The surface this nanobody covers is a proline-containing loop and the face of a nearby helix on a TfoX N-terminal domain-containing protein from Phaeodactylibacter xiamenensis. All structures and binding effects described here are inferred by computation, not measured.

Target sequence: MGVVKINIYSEMTDFDTIGKSLPGSKGGSMFGLRTYNMGRKPFMMLYEGELVCRLFGQDKAAALTLPGTRLFNPRNNRMENWVQIPREQGANWLEWAAKAQATVPG

Starting nanobody: QVQLVESGGGLVQAGGSLRLSCAASGFTYPPYILAWYRQAPGKEREWVAAIYQSGGTIKYADSVKGRFTISRDNAKNTVYLQMNSLKPEDTAVYYCYVLSPSVYWGQGTQVTVSA

Co-folded model of the target and the binder:
Amino acid sequence: MGVVKINIYSEMTDFDTIGKSLPGSKGGSMFGLRTYNMGRKPFMMLYEGELVCRLFGQDKAAALTLPGTRLFNPRNNRMENWVQIPREQGANWLEWAAKAQATVPG
Amino acid sequence: QVQLVESGGGLVQAGGSLRLSCAASGFTYPPYILAWYRQAPGKEREWVAAIYQSGGTIKYADSVKGRFTISRDNAKNTVYLQMNSLKPEDTAVYYCYVLSPSVYWGQGTQVTVSA
Repeated sequence: MGVVKINIYSEMTDFDTIGKSLPGSKGGSMFGLRTYNMGRKPFMMLYEGELVCRLFGQDKAAALTLPGTRLFNPRNNRMENWVQIPREQGANWLEWAAKAQATVPG
Repeated sequence: QVQLVESGGGLVQAGGSLRLSCAASGFTYPPYILAWYRQAPGKEREWVAAIYQSGGTIKYADSVKGRFTISRDNAKNTVYLQMNSLKPEDTAVYYCYVLSPSVYWGQGTQVTVSA
């Protein structure tokens, strides 16, 4: 049983489907927002139907080039390392969620 | 087309070691995550270890920390899981997981640890 043809590329644009697909992630809630965490630390959140990802450096800069994507700014309080990605970019959400998960310490 | 081929499973006594391999081919993009999962009889599939493309970060489930080591050989497109100090509770089918940019699973390799 050495060789197996497994899984053709599939589109994943649903927040919970994405979160459940990532290694070791667990669903949570923070301030009424749905999250996915590593342990107790969230790496992504759902805000007004959009994906908010914890990103730094080159990954943050690259994400911000996507149309409609901007820093998360709830109540005019900009959160420097959280990037809000619109639903129109849903085909890219899994990639950014994976990058965000990598940023969690330990 | 993407292919994931696991190997290295088998029967081992408690305290022993095994090394799992997953040969990955057919990816258009470098994997964002390479990981191992396992599924014991009657239980849900659970994550074991992961390597992330970003910064080369490695993460382990608490139950395997200090005993298992995940590693990668980029030249061979192969990911490994070195499993030391094996316990009967490690008995499971071990699955290779790749995210690039979609999720792909191998068919699994059986690991059985006898008391």

Numbering is sequential along each chain and follows no antibody scheme. At the start, binder residues I33, Y37, W47, A50 and Y97 surround P23 in the target loop, while binder Y32, Y52, K59 and L99 meet the target helix between L94 and A102. Each candidate makes changes to the parent sequence, meaning the best binder design so far, and is compared with it.

## Candidate 1: Y32L

Predicted binding strength for the Y32L variant is higher than for the parent sequence. In CDR1, the tyrosine lies against target E95 and hydrogen bonds to it. Leucine gives up that bond but touches target I8 and A98 as well as E95, and the binder shifts. A compact hydrophobic side chain may fit this patch better. Y32L is carried forward.

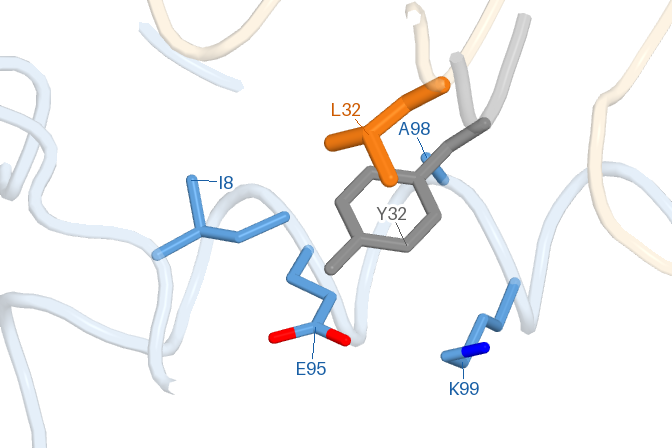
Y32L beside target I8, E95, A98 and K99, with the old side chain gray, the new one orange and target residues blue. The close-ups each come from a single predicted structure, whose polar contacts are dashed; a bond that most other predictions lack is treated as absent in the text.

## Candidate 2: Y97T

Once Y97T is in the sequence, affinity is expected to be far lower. The CDR3 tyrosine rests on target S21 and P23 and hydrogen bonds to the S21 backbone. Threonine, probably too short to reach, makes no lasting contact. Binder V103 picks up target S21, but binder S54 loses a hydrogen bond to target D59. Y97 stays.

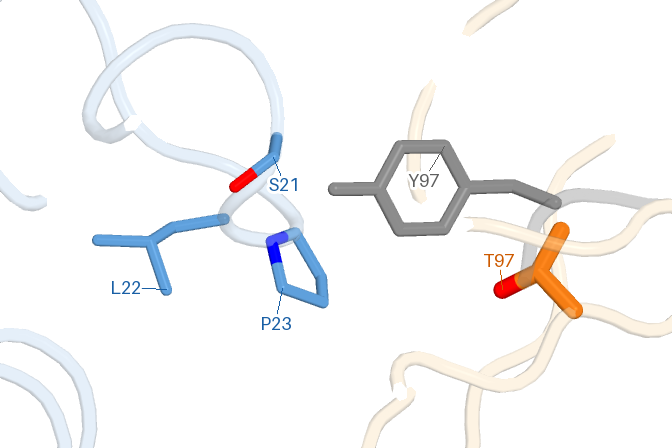
Y97T beside target S21, L22 and P23.

## Candidate 3: Y29M

Of the parent sequence and the Y29M variant, neither is clearly the better predicted binder. Y29 in CDR1 only grazes target I8, and methionine has no stable partner. The binder shifts, bringing its Q107 onto target G2 while its K59 stops packing against target A102, effects that may cancel. The change is not kept.

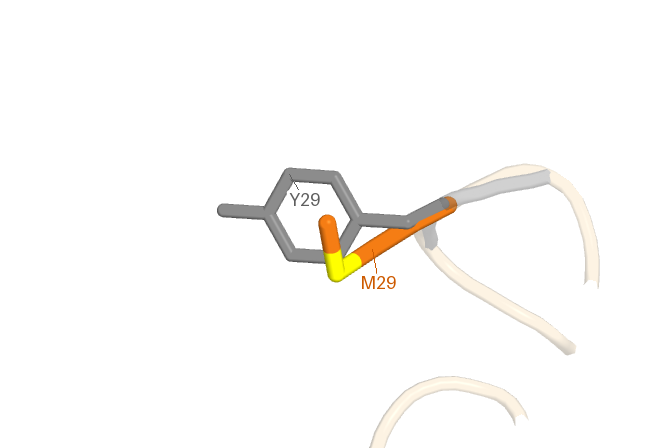
Y29M, with the old binder superimposed on the new pose and no target residue near enough to draw.

## Candidate 4: Y29I+L32F+Y52H

The model predicts impaired binding for Y29I+L32F+Y52H. Binder I29 makes no consistent contact, and F32 keeps target E95 but trades I8 and A98 for L94. In CDR2, histidine preserves the tyrosine's hydrogen bond to target Q101 and its packing against Q101 and A102. Binder K59 moves its packing from A102 to Q101. No single change can be blamed, and the set is dropped.

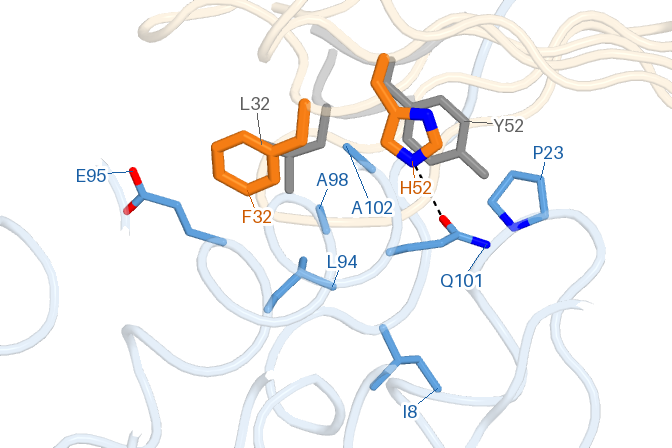
Y52H and L32F with target I8, P23, L94, E95, A98, Q101 and A102.

## Candidate 5: Y97E

The Y97E variant, set against the parent sequence, is computed to be a far weaker binder. Glutamate only brushes target S21 and P23, the backbone hydrogen bond disappears, and the binder moves. As with threonine, losing the tyrosine's ring and the reach of its hydroxyl is the likely cost. Y97 remains.

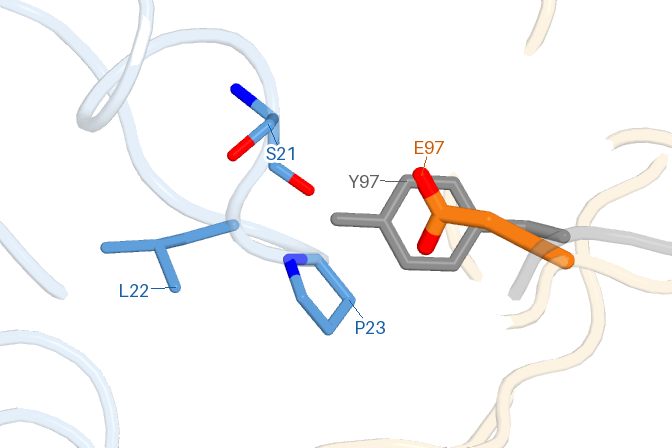
Y97E next to target S21, L22 and P23.

## Candidate 6: T57Q

When introduced into this binder, T57Q improves predicted binding. The CDR2 threonine scarcely reaches target A102, whereas glutamine settles against it. The longer side chain plausibly closes a gap over this small helix residue while keeping a polar tip that tolerates water. T57Q joins Y32L in the parent sequence.

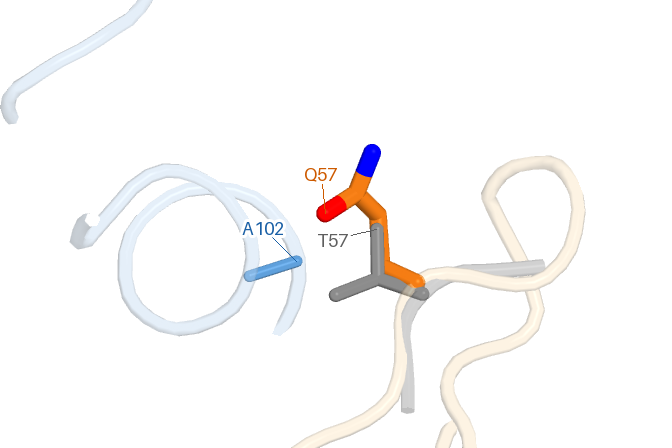
T57Q beside target A102.

## Candidate 7: A50R+Y52L+Y97P

Modelled binding strength for A50R+Y52L+Y97P is far lower than for the parent sequence. The variant cannot be placed reliably, so its contacts are unknown. In the parent, binder A50 and Y97 flank target P23, and Y52 bonds to target Q101. Arginine may crowd the loop, and neither leucine nor proline can supply the tyrosines' side-chain hydrogen bonds. None is kept.

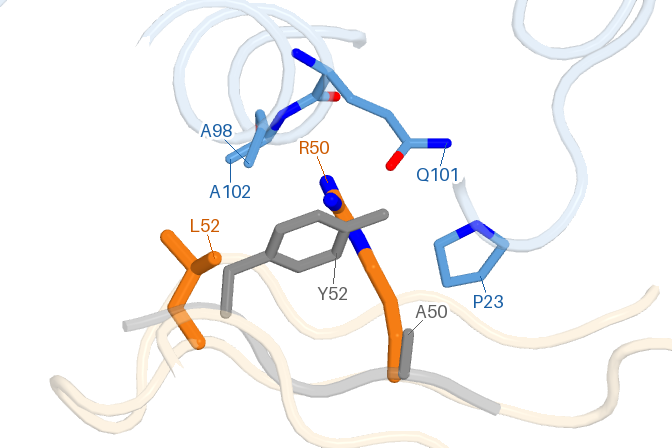
A50R and Y52L, overlaid on the earlier design's pose, with target P23, A98, Q101 and A102.

## Candidate 8: A50V+Q57F+K59L

With A50V+Q57F+K59L in the sequence, affinity is expected to fall steeply. No trustworthy placement emerges for this CDR2 variant. Leucine cannot reproduce the hydrogen bonds from binder K59 to the backbone of target A102 and V104, and extra bulk near target P23 and A102 could also interfere. These causes cannot be separated, and the parent stands.

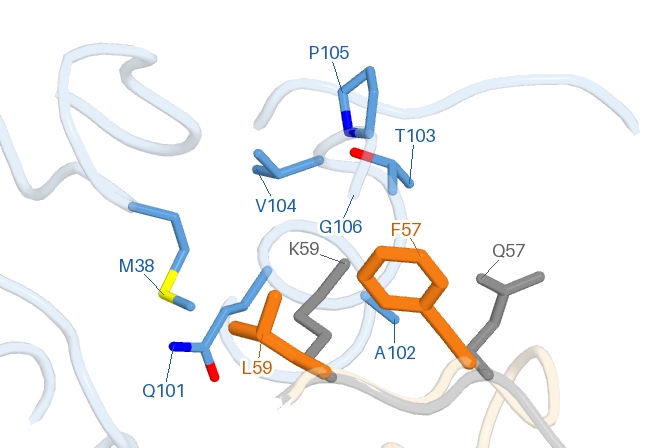
K59L and Q57F, overlaid on the earlier design's pose, with target M38 and Q101 through G106.

## Candidate 9: S54V

Between the parent sequence and the S54V variant, the better predicted binder is the parent, by a wide margin. Serine in CDR2 just skims target A102. Valine lies against target K99, and binder V103 gains contact with target S21. These added contacts do not explain the loss, though the position may prefer a small polar residue. S54 stays.

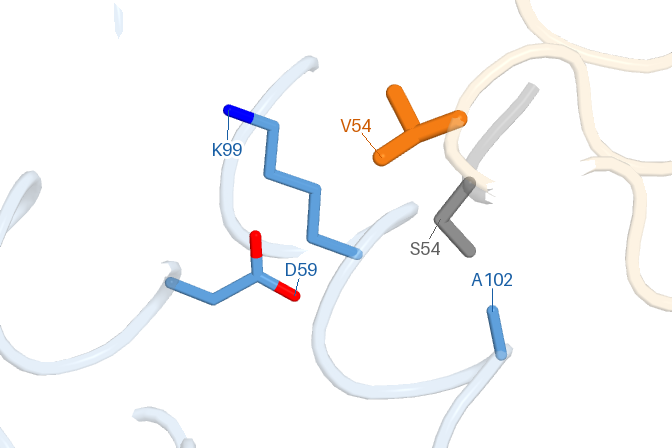
S54V with target D59, K99 and A102.

## Candidate 10: Y52W+S54K+L99Y

The model predicts severely impaired binding for Y52W+S54K+L99Y, and gives no dependable arrangement of the complex. Each change enlarges a side chain facing the target helix, where binder Y52 meets Q101 and A102 and binder L99 meets L94. Crowding is a possible but unconfirmed cause. The set is discarded.

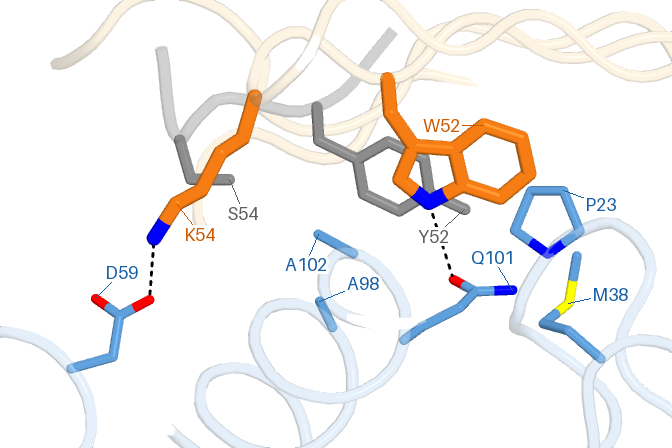
Y52W and S54K with target P23, M38, D59, A98, Q101 and A102.

## Candidate 11: V103P

The V103P variant, set against the parent sequence, is predicted to be a roughly equivalent binder. This CDR3 position exchanges a faint contact with target S21 for a faint one with target M12, so little seems gained or lost. The parent sequence is unchanged.

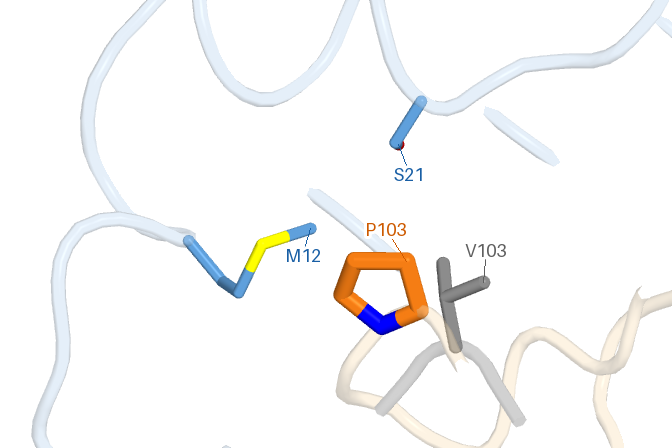
V103P with target M12 and S21.

## Candidate 12: L32H+Y52H+Y97F

When introduced together, L32H+Y52H+Y97F greatly impairs computed binding. Binder H32 still touches target E95, and H52 retains the tyrosine's contacts. F97 stays on target P23 but has no hydroxyl to bond to the S21 backbone. The binder shifts, its W47 leaving target M38 and its K59 moving from target A102 to M38. The missing hydroxyl is a suspect, but is not tested alone. The changes are dropped.

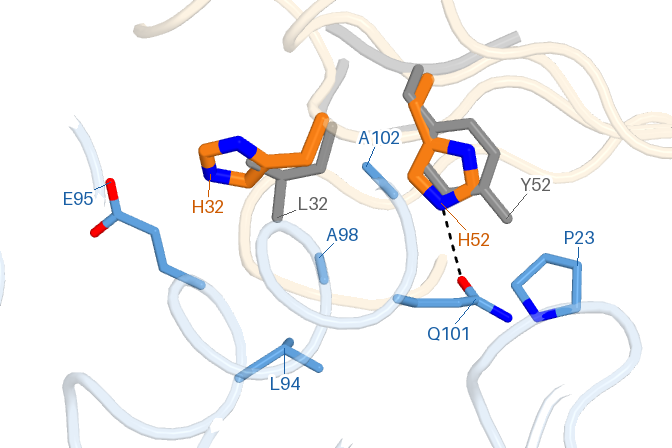
Y52H and L32H with target P23, L94, E95, A98, Q101 and A102.

## Candidate 13: Q53S+P101R+V103P

Predicted binding strength for Q53S+P101R+V103P is higher than for the parent sequence. Position 53 in CDR2 has no stable contact before or after. In CDR3, R101 grazes target M12 and L94, as the proline does, and also S10. Binder P103 now sits against target M12, and binder L99 gains target S21. Since V103P alone makes little difference, the benefit probably needs at least one of its companions, perhaps to reseat CDR3. All three are carried forward.

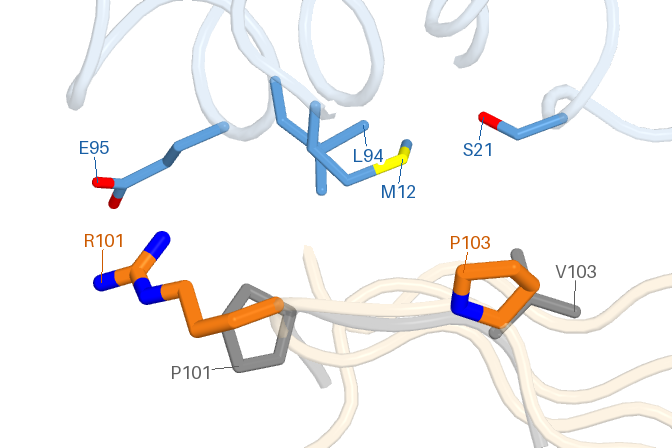
P101R and V103P with target M12, S21, L94 and E95.

## Candidate 14: Q57E+Y97L+L99F

Once Q57E+Y97L+L99F is in place, affinity is expected to be much lower. Binder E57 keeps target A102, and F99 adds target M12 and L22 to S21 and L94. However, binder L97 loses the backbone hydrogen bond and hardly reaches target P23, while binder S54 leaves target K99. The broader packing at 99 apparently cannot make up for these losses. The parent is retained.

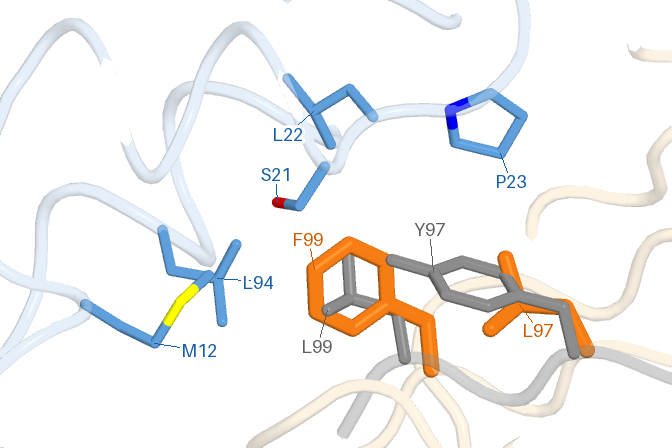
L99F and Y97L with target M12, S21, L22, P23 and L94.

## Candidate 15: L34M

Neither the parent sequence nor the L34M variant stands out as the better predicted binder. This CDR1 residue does not engage the target in either form, which probably explains why a similar hydrophobic side chain is tolerated. L34 stays.

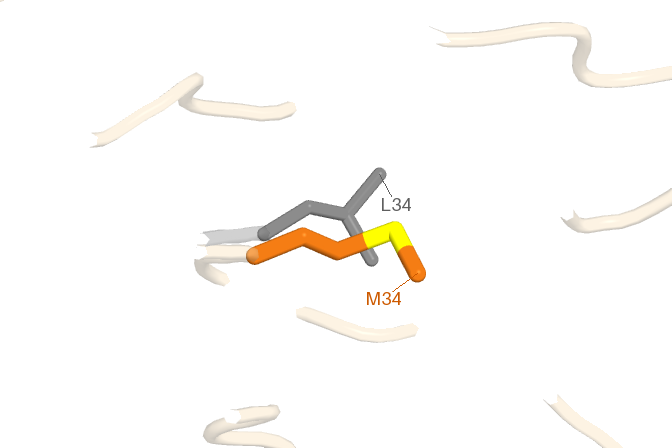
L34M, with no target residue close enough to show.

## Candidate 16: A35V

The model predicts essentially unaltered binding for A35V. Both side chains touch target P23 from CDR1, but with valine, binder A50 and Y97 no longer pack there. Meanwhile binder S54 bonds to target D59, and binder K59 reaches target M38. The extra bulk seems only to redistribute contacts. A35 stays.

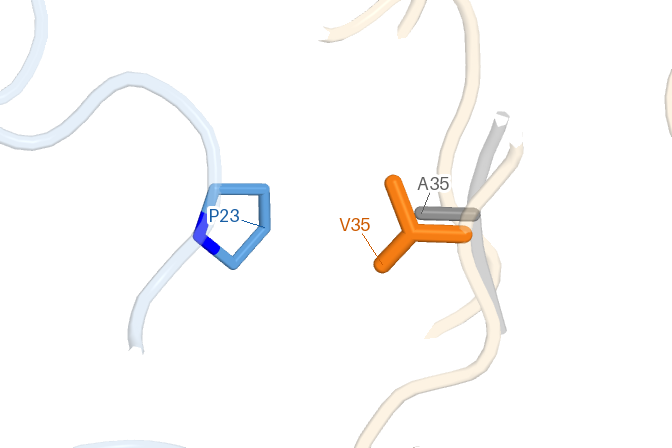
A35V beside target P23.

## Resulting design

The best design overall is candidate 13, carrying Y32L+Q53S+T57Q+P101R+V103P. It is predicted to bind far better than the starting nanobody, and its interface is modelled with confidence.

Final sequence: QVQLVESGGGLVQAGGSLRLSCAASGFTYPPLILAWYRQAPGKEREWVAAIYSSGGQIKYADSVKGRFTISRDNAKNTVYLQMNSLKPEDTAVYYCYVLSRSPYWGQGTQVTVSA

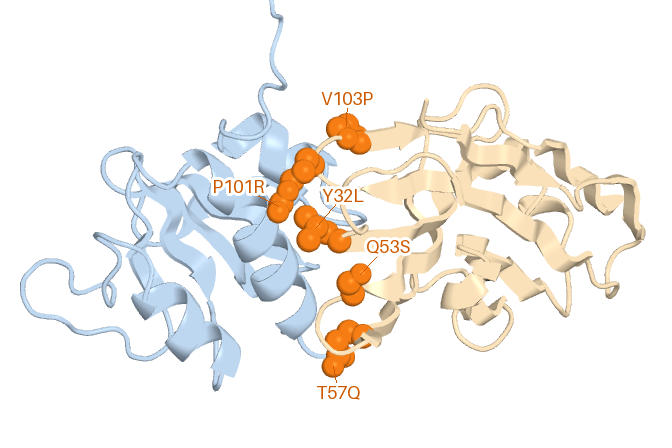
The whole final complex, with the target pale blue, the binder pale orange and side chains that differ from the start as orange spheres.

## What this target wants

The predictions favor enclosing target P23 with aromatic binder residues Y37, W47 and Y97, backed by I33 and the small A35 and A50. Tyrosine at 97 has the clearest support: it offers both a ring and a hydrogen bond to the target S21 backbone, and every candidate replacing it fares far worse.

Along the target helix, the favored binder has leucine at 32 against L94, E95 and A98, and glutamine at 57 over A102. It retains Y52 for bonding to target Q101, K59 for the backbone of target A102 and V104, and L99 against target S21 and L94, although these three are only tested in combinations. Binder P103 covers target M12, with a predicted gain only alongside S53 and R101.

The predictions argue against replacing binder Y97, putting valine at 54, or enlarging several interface residues at once. Additional contacts alone do not guarantee better predicted binding.